# Side-chain changes in a minibinder against a grapevine EF-hand protein

A helical tryptophan, flanked by two arginines and a hydrophobic loop, marked the binding site on the target, an EF-hand domain-containing protein from Vitis vinifera. All structures and binding outcomes described here were computed, and none was measured experimentally.

Target sequence: MPIFVPKTIPSKSPLPEQQLKKIFKQHDTNGDGQLNKAELKQAFQHLGALIPGWRAHRALHHADTDGDGCISEKEMKDLVEYAAKFGYRARSAGISSVTCR

Starting minibinder, 92 residues: SLRVYIPLPPGEPPSEAMVHDLKDFMKDLIEEYGAKKARAYLYHLKKNSSGEFVIINIVEFKDLTNLYELLEKYLPPPSKDHRNVFVIELQN

This is the structural model for those sequences.
């Protein structure tokens, strides 16, 4: 089945937490159920963060409750709640819909 | 002193996230550097005939309370040949 991405999704609304969670999970590139700092940086870059490496560092500080340098599946809720505060645009929501590539 | 350059996305108006990132990052830099003074600027760059971006204007933001509205005056840049860079200058 082809996946289609709309050319433009004009929206100024923040992404819903469910879509944020999906984007973060998409960046678990090794599939281990955890996000390391590099994967977080890539996720924030995808979301349009101005300084993705620094934002990833801040996100770890807020959500990595056991201090192991990774976001576990159990910590994913805390990560998503943290990220939801910054108003990442619904323009990224078009990326979470059906894409054709 | 320390000067930090933050290129702003060329095709985007200001956003809530952009303002949060700039304010939070500046606060972190002030604390980490131990800065006694901090200044914020917006540099306007334009591509010259050689294809290099050069500074054509500098605007200082003396009060960041309404940063979103301040950035609305300048973002997005007027063409693909223009860029904006947010600059934080710290002195201890």
């Amino acid at each position: 089945m082809p996946i289609f991405v709309p050319k433009t999704i004009p929206s100024k609304s923040p992404l819903p937490e469910q879509q944020l969670k999906k984007i973060f999970k998409q960046h678990d590139t090794n599939g281990d159920g955890q996000l390391n700092k590099a994967e977080l940086k890539q996720a924030f870059q995808h979301l349009g963060a101005l300084i993705p490496g620094w934002r990833a560092h801040r996100a770890l500080h807020h959500a990595d409750t056991d201090g192991d340098g990774c976001i576990s599946e159990k910590e994913m809720k805390d990560l998503v709640e943290y990220a939801a505060k910054f108003g990442y645009r619904a323009r990224s929501a078009g990326i979470s819909s059906v894409t054709c590539r | 002193s320390l000067r930090v350059y933050i290129p702003l996305p060329p095709g985007e108006p200001p956003s809530e996230a952009m303002v949060h990132d700039l304010k939070d990052f500046m606060k972190d830099l002030i604390e980490e550097y131990g800065a006694k003074k901090a200044r914020a600027y917006l540099y306007h760059l334009k591509k010259n005939s050689s294809g290099e971006f050069v500074i054509i204007n500098i605007v200082e933001f003396k009060d960041l309370t309404n940063l979103y509205e301040l950035l609305e005056k300048y973002l997005p840049p007027p063409s693909k040949d223009h860029r904006n860079v947010f600059v934080i200058e710290l002195q201890n």

The binder's first helix presented D21 and D24 to target R55, and D28 to target R58. Binder F25 lay against target I51 and W54, while several other nonpolar side chains gathered around target L50. Each mutant was made from, and compared with, the best design so far, called the baseline.

## E16D+D24A

E16D+D24A was predicted to weaken binding. Alanine at binder position 24 still touched target W54 but lost the salt bridge to R55, and the shorter D16 gave up glancing contacts with target K85, F86 and G87. The binder also moved. The missing charge pair was a plausible cause, although neither change was isolated.

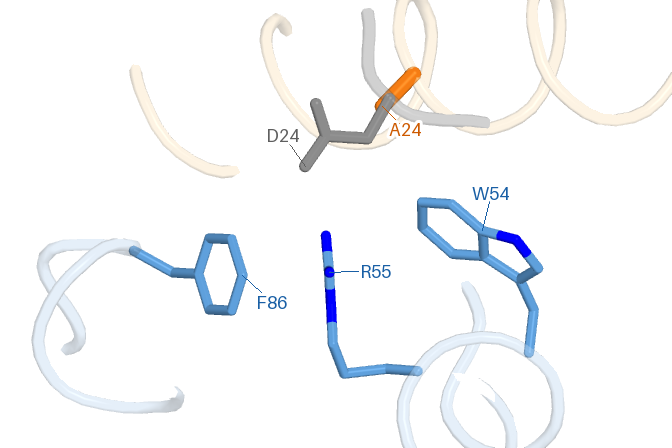
D24A, with the old side chain in gray, the new one in orange and target W54, R55 and F86 in blue. These views use one predicted model apiece and draw its polar contacts as dashes; the text goes by what most predictions agree on, which may be fewer bonds.

## A17T+F25L

Computed binding fell sharply with A17T+F25L. Binder T17, like alanine, hydrogen-bonded to the backbone of target F86 and touched Y88, while binder L25 still met target I51 and W54. The binder shifted, but these similar contacts did not explain so large a loss.

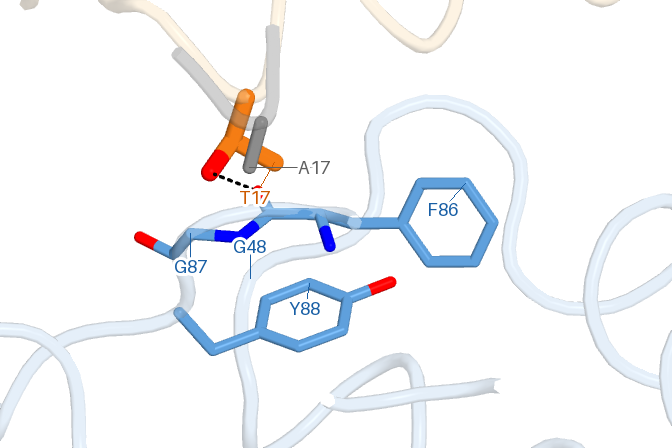
A17T beside target G48, F86, G87 and Y88.

## E72K

E72K left predicted binding essentially unchanged and was not kept. Neither charge at this position in the binder's second helix engaged the target. Binder D21 lost its contact with target W54 at no evident cost.

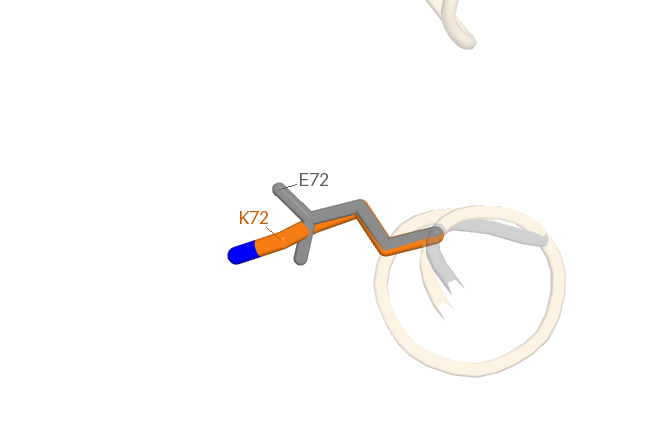
E72K, with the old binder laid onto the new pose and no target residue near enough to draw.

## D21N+F25Y

D21N+F25Y was far less likely to bind, by the model, and could not be placed reliably on the target. Binder D21 had paired with target R55 and hydrogen-bonded to the L50 backbone. Asparagine removed its charge, while tyrosine added a hydroxyl to the ring that had faced target I51 and W54. Either could have contributed.

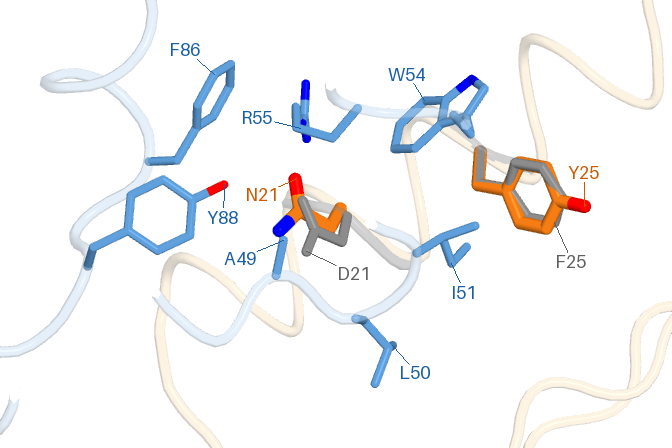
D21N+F25Y laid onto the earlier pose, near target L50, I51, W54 and R55.

## L8M+D28H

The predicted effect of L8M+D28H was negative. Methionine preserved the binder loop's contact with target L50. Histidine stayed against target W54 as the binder moved, but lost aspartate's hydrogen bond to it and the salt bridge to R58, suggesting that an acid suited this spot better.

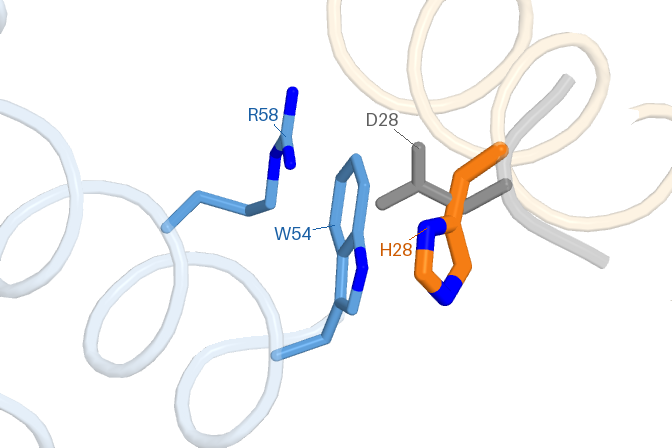
D28H beside target W54 and R58.

## M18V+D24Y

M18V+D24Y lowered computed binding. Binder residue 18 only grazed target L50 in either form. Y24 retained contact with target W54 but could not replace the salt bridge to R55, and binder P9 left target L50 in the altered pose.

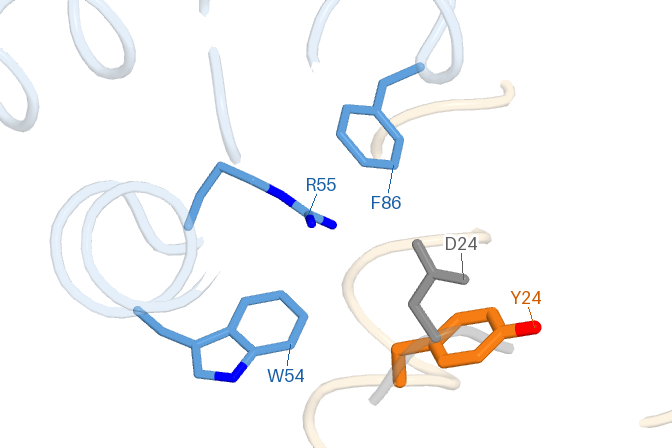
D24Y in the double mutant, with target W54, R55 and F86.

## D24P

D24P was predicted to weaken binding greatly, and no dependable complex emerged. Proline removed the binder acid that had paired with target R55. Lacking a backbone amide hydrogen, it probably also disrupted the helix carrying most of the interface.

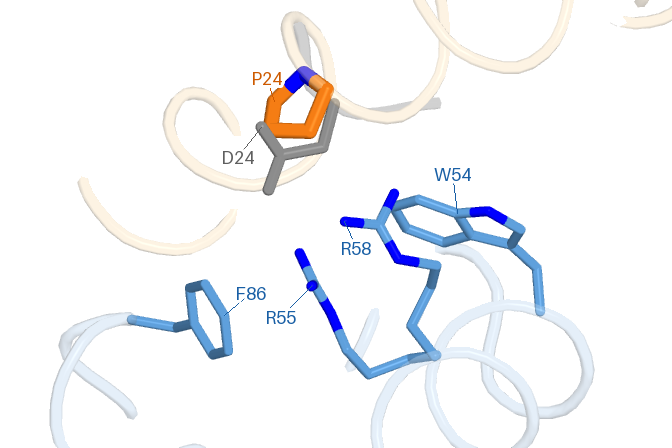
D24P laid onto the earlier pose, near target W54, R55, R58 and F86.

## L8W

With L8W, computed binding stayed about level, and the baseline stood. Tryptophan met target L50 as leucine had, with some repositioning of the binder. This loop position apparently tolerated a larger hydrophobic group without profiting from it.

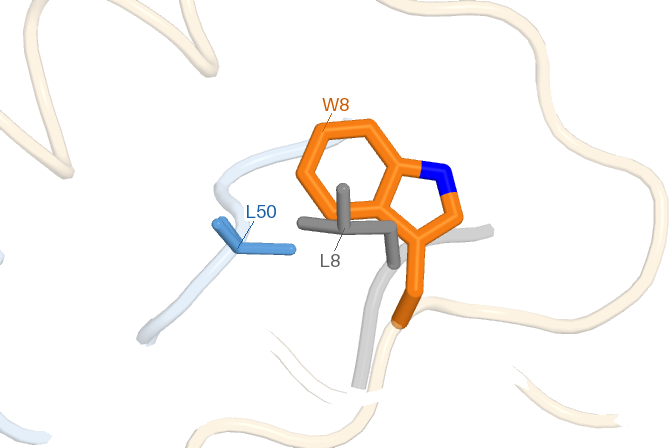
L8W beside target L50.

## D24Y

On its own, D24Y had a negative predicted effect. The ring touched target W54, but the R55 salt bridge disappeared, and the displaced binder lost the contacts of its A17 with target F86 and Y88. Aromatic contact seemed a poor substitute for charge here.

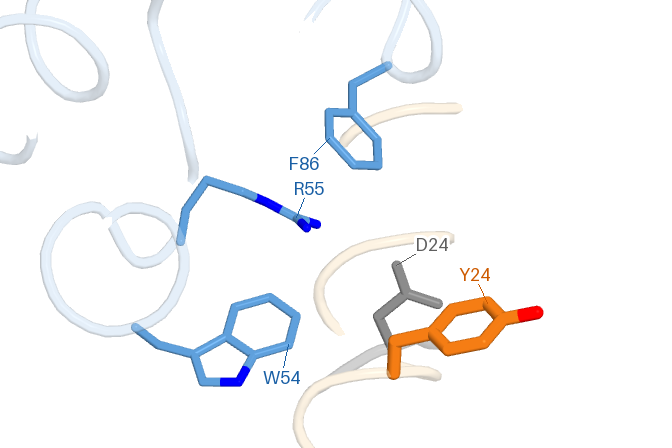
D24Y alone, with target W54, R55 and F86.

## P14A

P14A was predicted to strengthen binding and entered the baseline. Neither residue at this binder loop position made lasting contact with the target, and binder D21 lost its contact with target W54. The contacts did not explain the gain, though a less constrained loop might have helped.

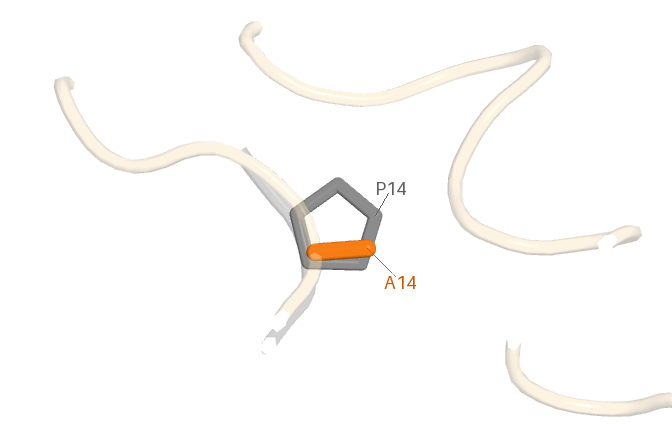
P14A, with no target residue near enough to draw.

## H20K+F25Y

By the model, H20K+F25Y was less likely to bind. Binder K20 kept histidine's contact with target F86 and added a hydrogen bond to the K85 backbone, while Y25 remained against target I51 and W54. However, the baseline's hydrogen bond from binder D21 to target Y88 was lost, which may have outweighed the new one.

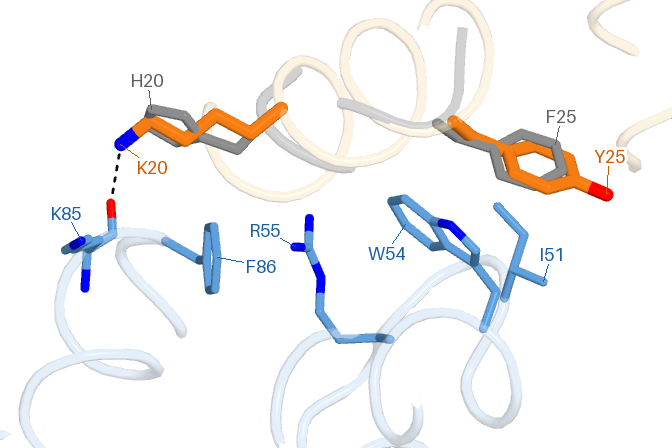
H20K+F25Y with target I51, W54, R55, K85 and F86.

## S15A+D21N

S15A+D21N sent computed binding steeply down, leaving the binder's placement uncertain. Binder S15 had only brushed target R89, whereas D21 had linked target L50, R55 and Y88. Two mutants containing D21N had now fared alike, implicating the lost charge without isolating it.

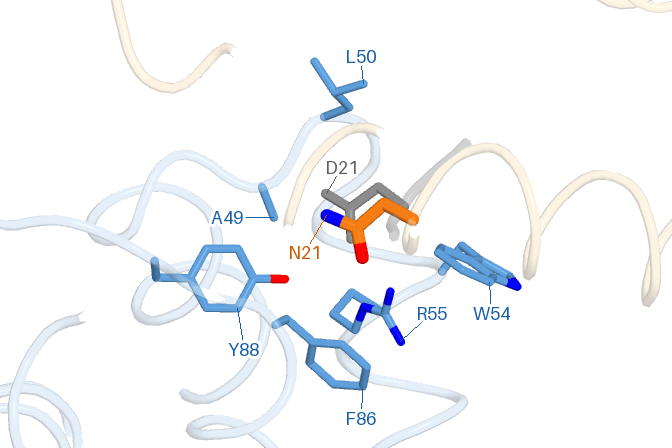
D21N laid onto the earlier pose, near target L50, W54, R55 and Y88.

## H20N+K23I

Computed binding went up with H20N+K23I, and both changes were carried forward. Binder N20 kept the contact with target F86, reached T8 and hydrogen-bonded to the backbones of I9 and F86. Where lysine had made no lasting contact, I23 lay against target P6, K7 and T8. In the adjusted pose, binder E16 also hydrogen-bonded to target S11 and the K12 backbone. Recruiting the target's N-terminal segment probably explained the gain, which belonged to the pair jointly.

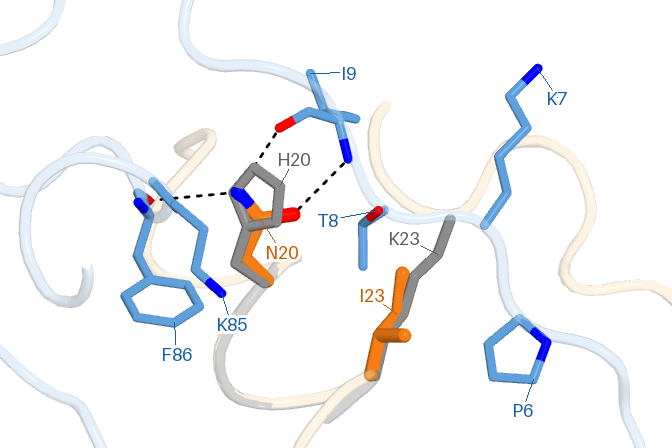
H20N+K23I, with the old binder laid onto the new pose, near target P6, K7, T8, I9 and F86.

## D24M+T65H

D24M+T65H was predicted to weaken binding. Binder M24 exchanged target W54 and the R55 salt bridge for contacts with T8 and F86, and H65, in a binder loop, newly reached target F4. Binder E16 and A17 lost their hydrogen bonds to the target. The added contacts apparently did not repay these polar losses.

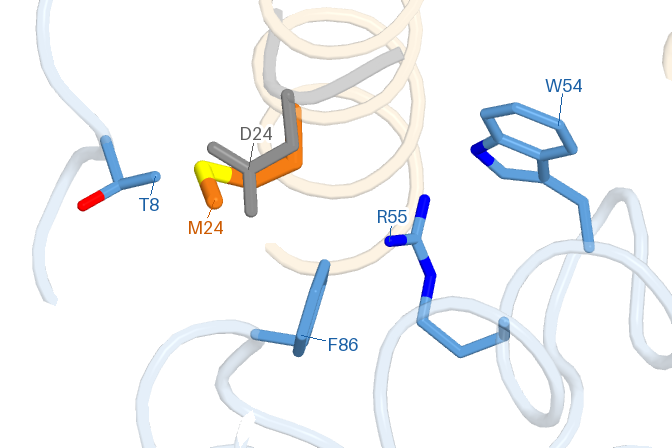
D24M with target T8, W54, R55 and F86.

## F25Y

The predicted effect of F25Y alone was neutral, and it was not adopted. Both binder rings rested against target I51 and W54. This tolerance pointed toward D21N and H20K as the liabilities in the earlier pairs, although the baselines differed.

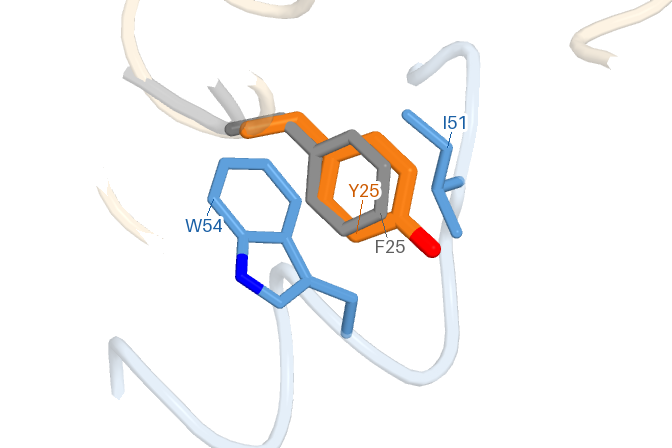
F25Y beside target I51 and W54.

## P78S

P78S made no appreciable difference to computed binding and was set aside. This binder loop position formed no persistent contact with the target as either proline or serine.

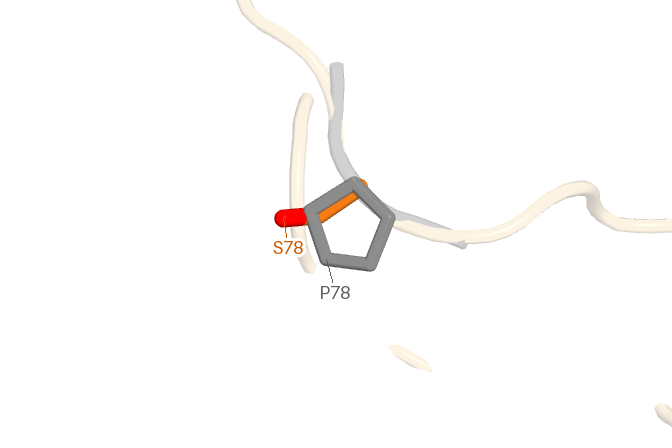
P78S, with no target residue near enough to draw.

## D21E+M26E

Predicted binding went down with D21E+M26E. Binder E21 kept aspartate's salt bridge and hydrogen bonds and added contacts with target A49 and F86, while position 26 stayed off the interface. The binder shifted, separating its E16 from target S11 and its V19 from target I9. The longer acid may have displaced the helix, or the new charge at position 26 may have disturbed the binder itself.

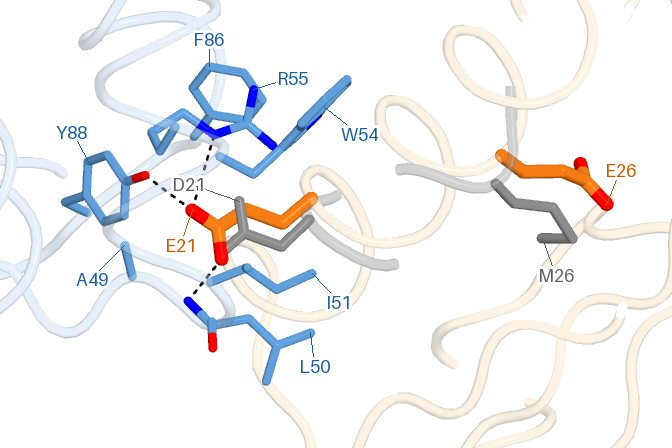
D21E+M26E with target A49, L50, R55, F86 and Y88.

## P14A+H20N+K23I and the target's preferences

The best design carried P14A+H20N+K23I. It had a confidently modelled interface and was predicted to bind better than the start.

Final sequence: SLRVYIPLPPGEPASEAMVNDLIDFMKDLIEEYGAKKARAYLYHLKKNSSGEFVIINIVEFKDLTNLYELLEKYLPPPSKDHRNVFVIELQN

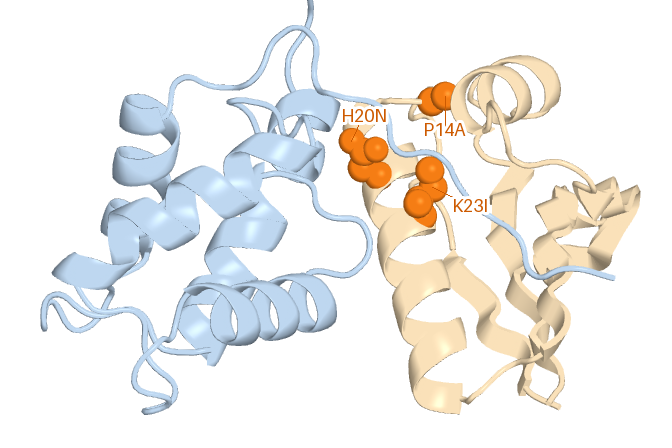
The final complex, with the target in pale blue, the binder in pale orange and the P14A+H20N+K23I side chains as orange spheres.

The predictions favored a binder helix with aspartates at 21 and 24 facing target R55, and another at 28 facing W54 and R58. The evidence was most direct at 24, the only one of these changed alone. Beside the acids, they favored an aromatic ring at 25, phenylalanine or tyrosine, against target I51 and W54. Binder A17 lay by the target F86 backbone, and nonpolar binder residues 8, 9, 18 and 22 surrounded target L50. Asparagine at 20 together with isoleucine at 23 extended the interface to the target's N-terminal segment, and alanine was preferred to proline at 14.

The changes to avoid, by the model, were removing any of the three acids and placing proline at 24. A17T+F25L, H20K+F25Y and D21E+M26E were also disfavored as pairs, even though the changed residues kept their target partners.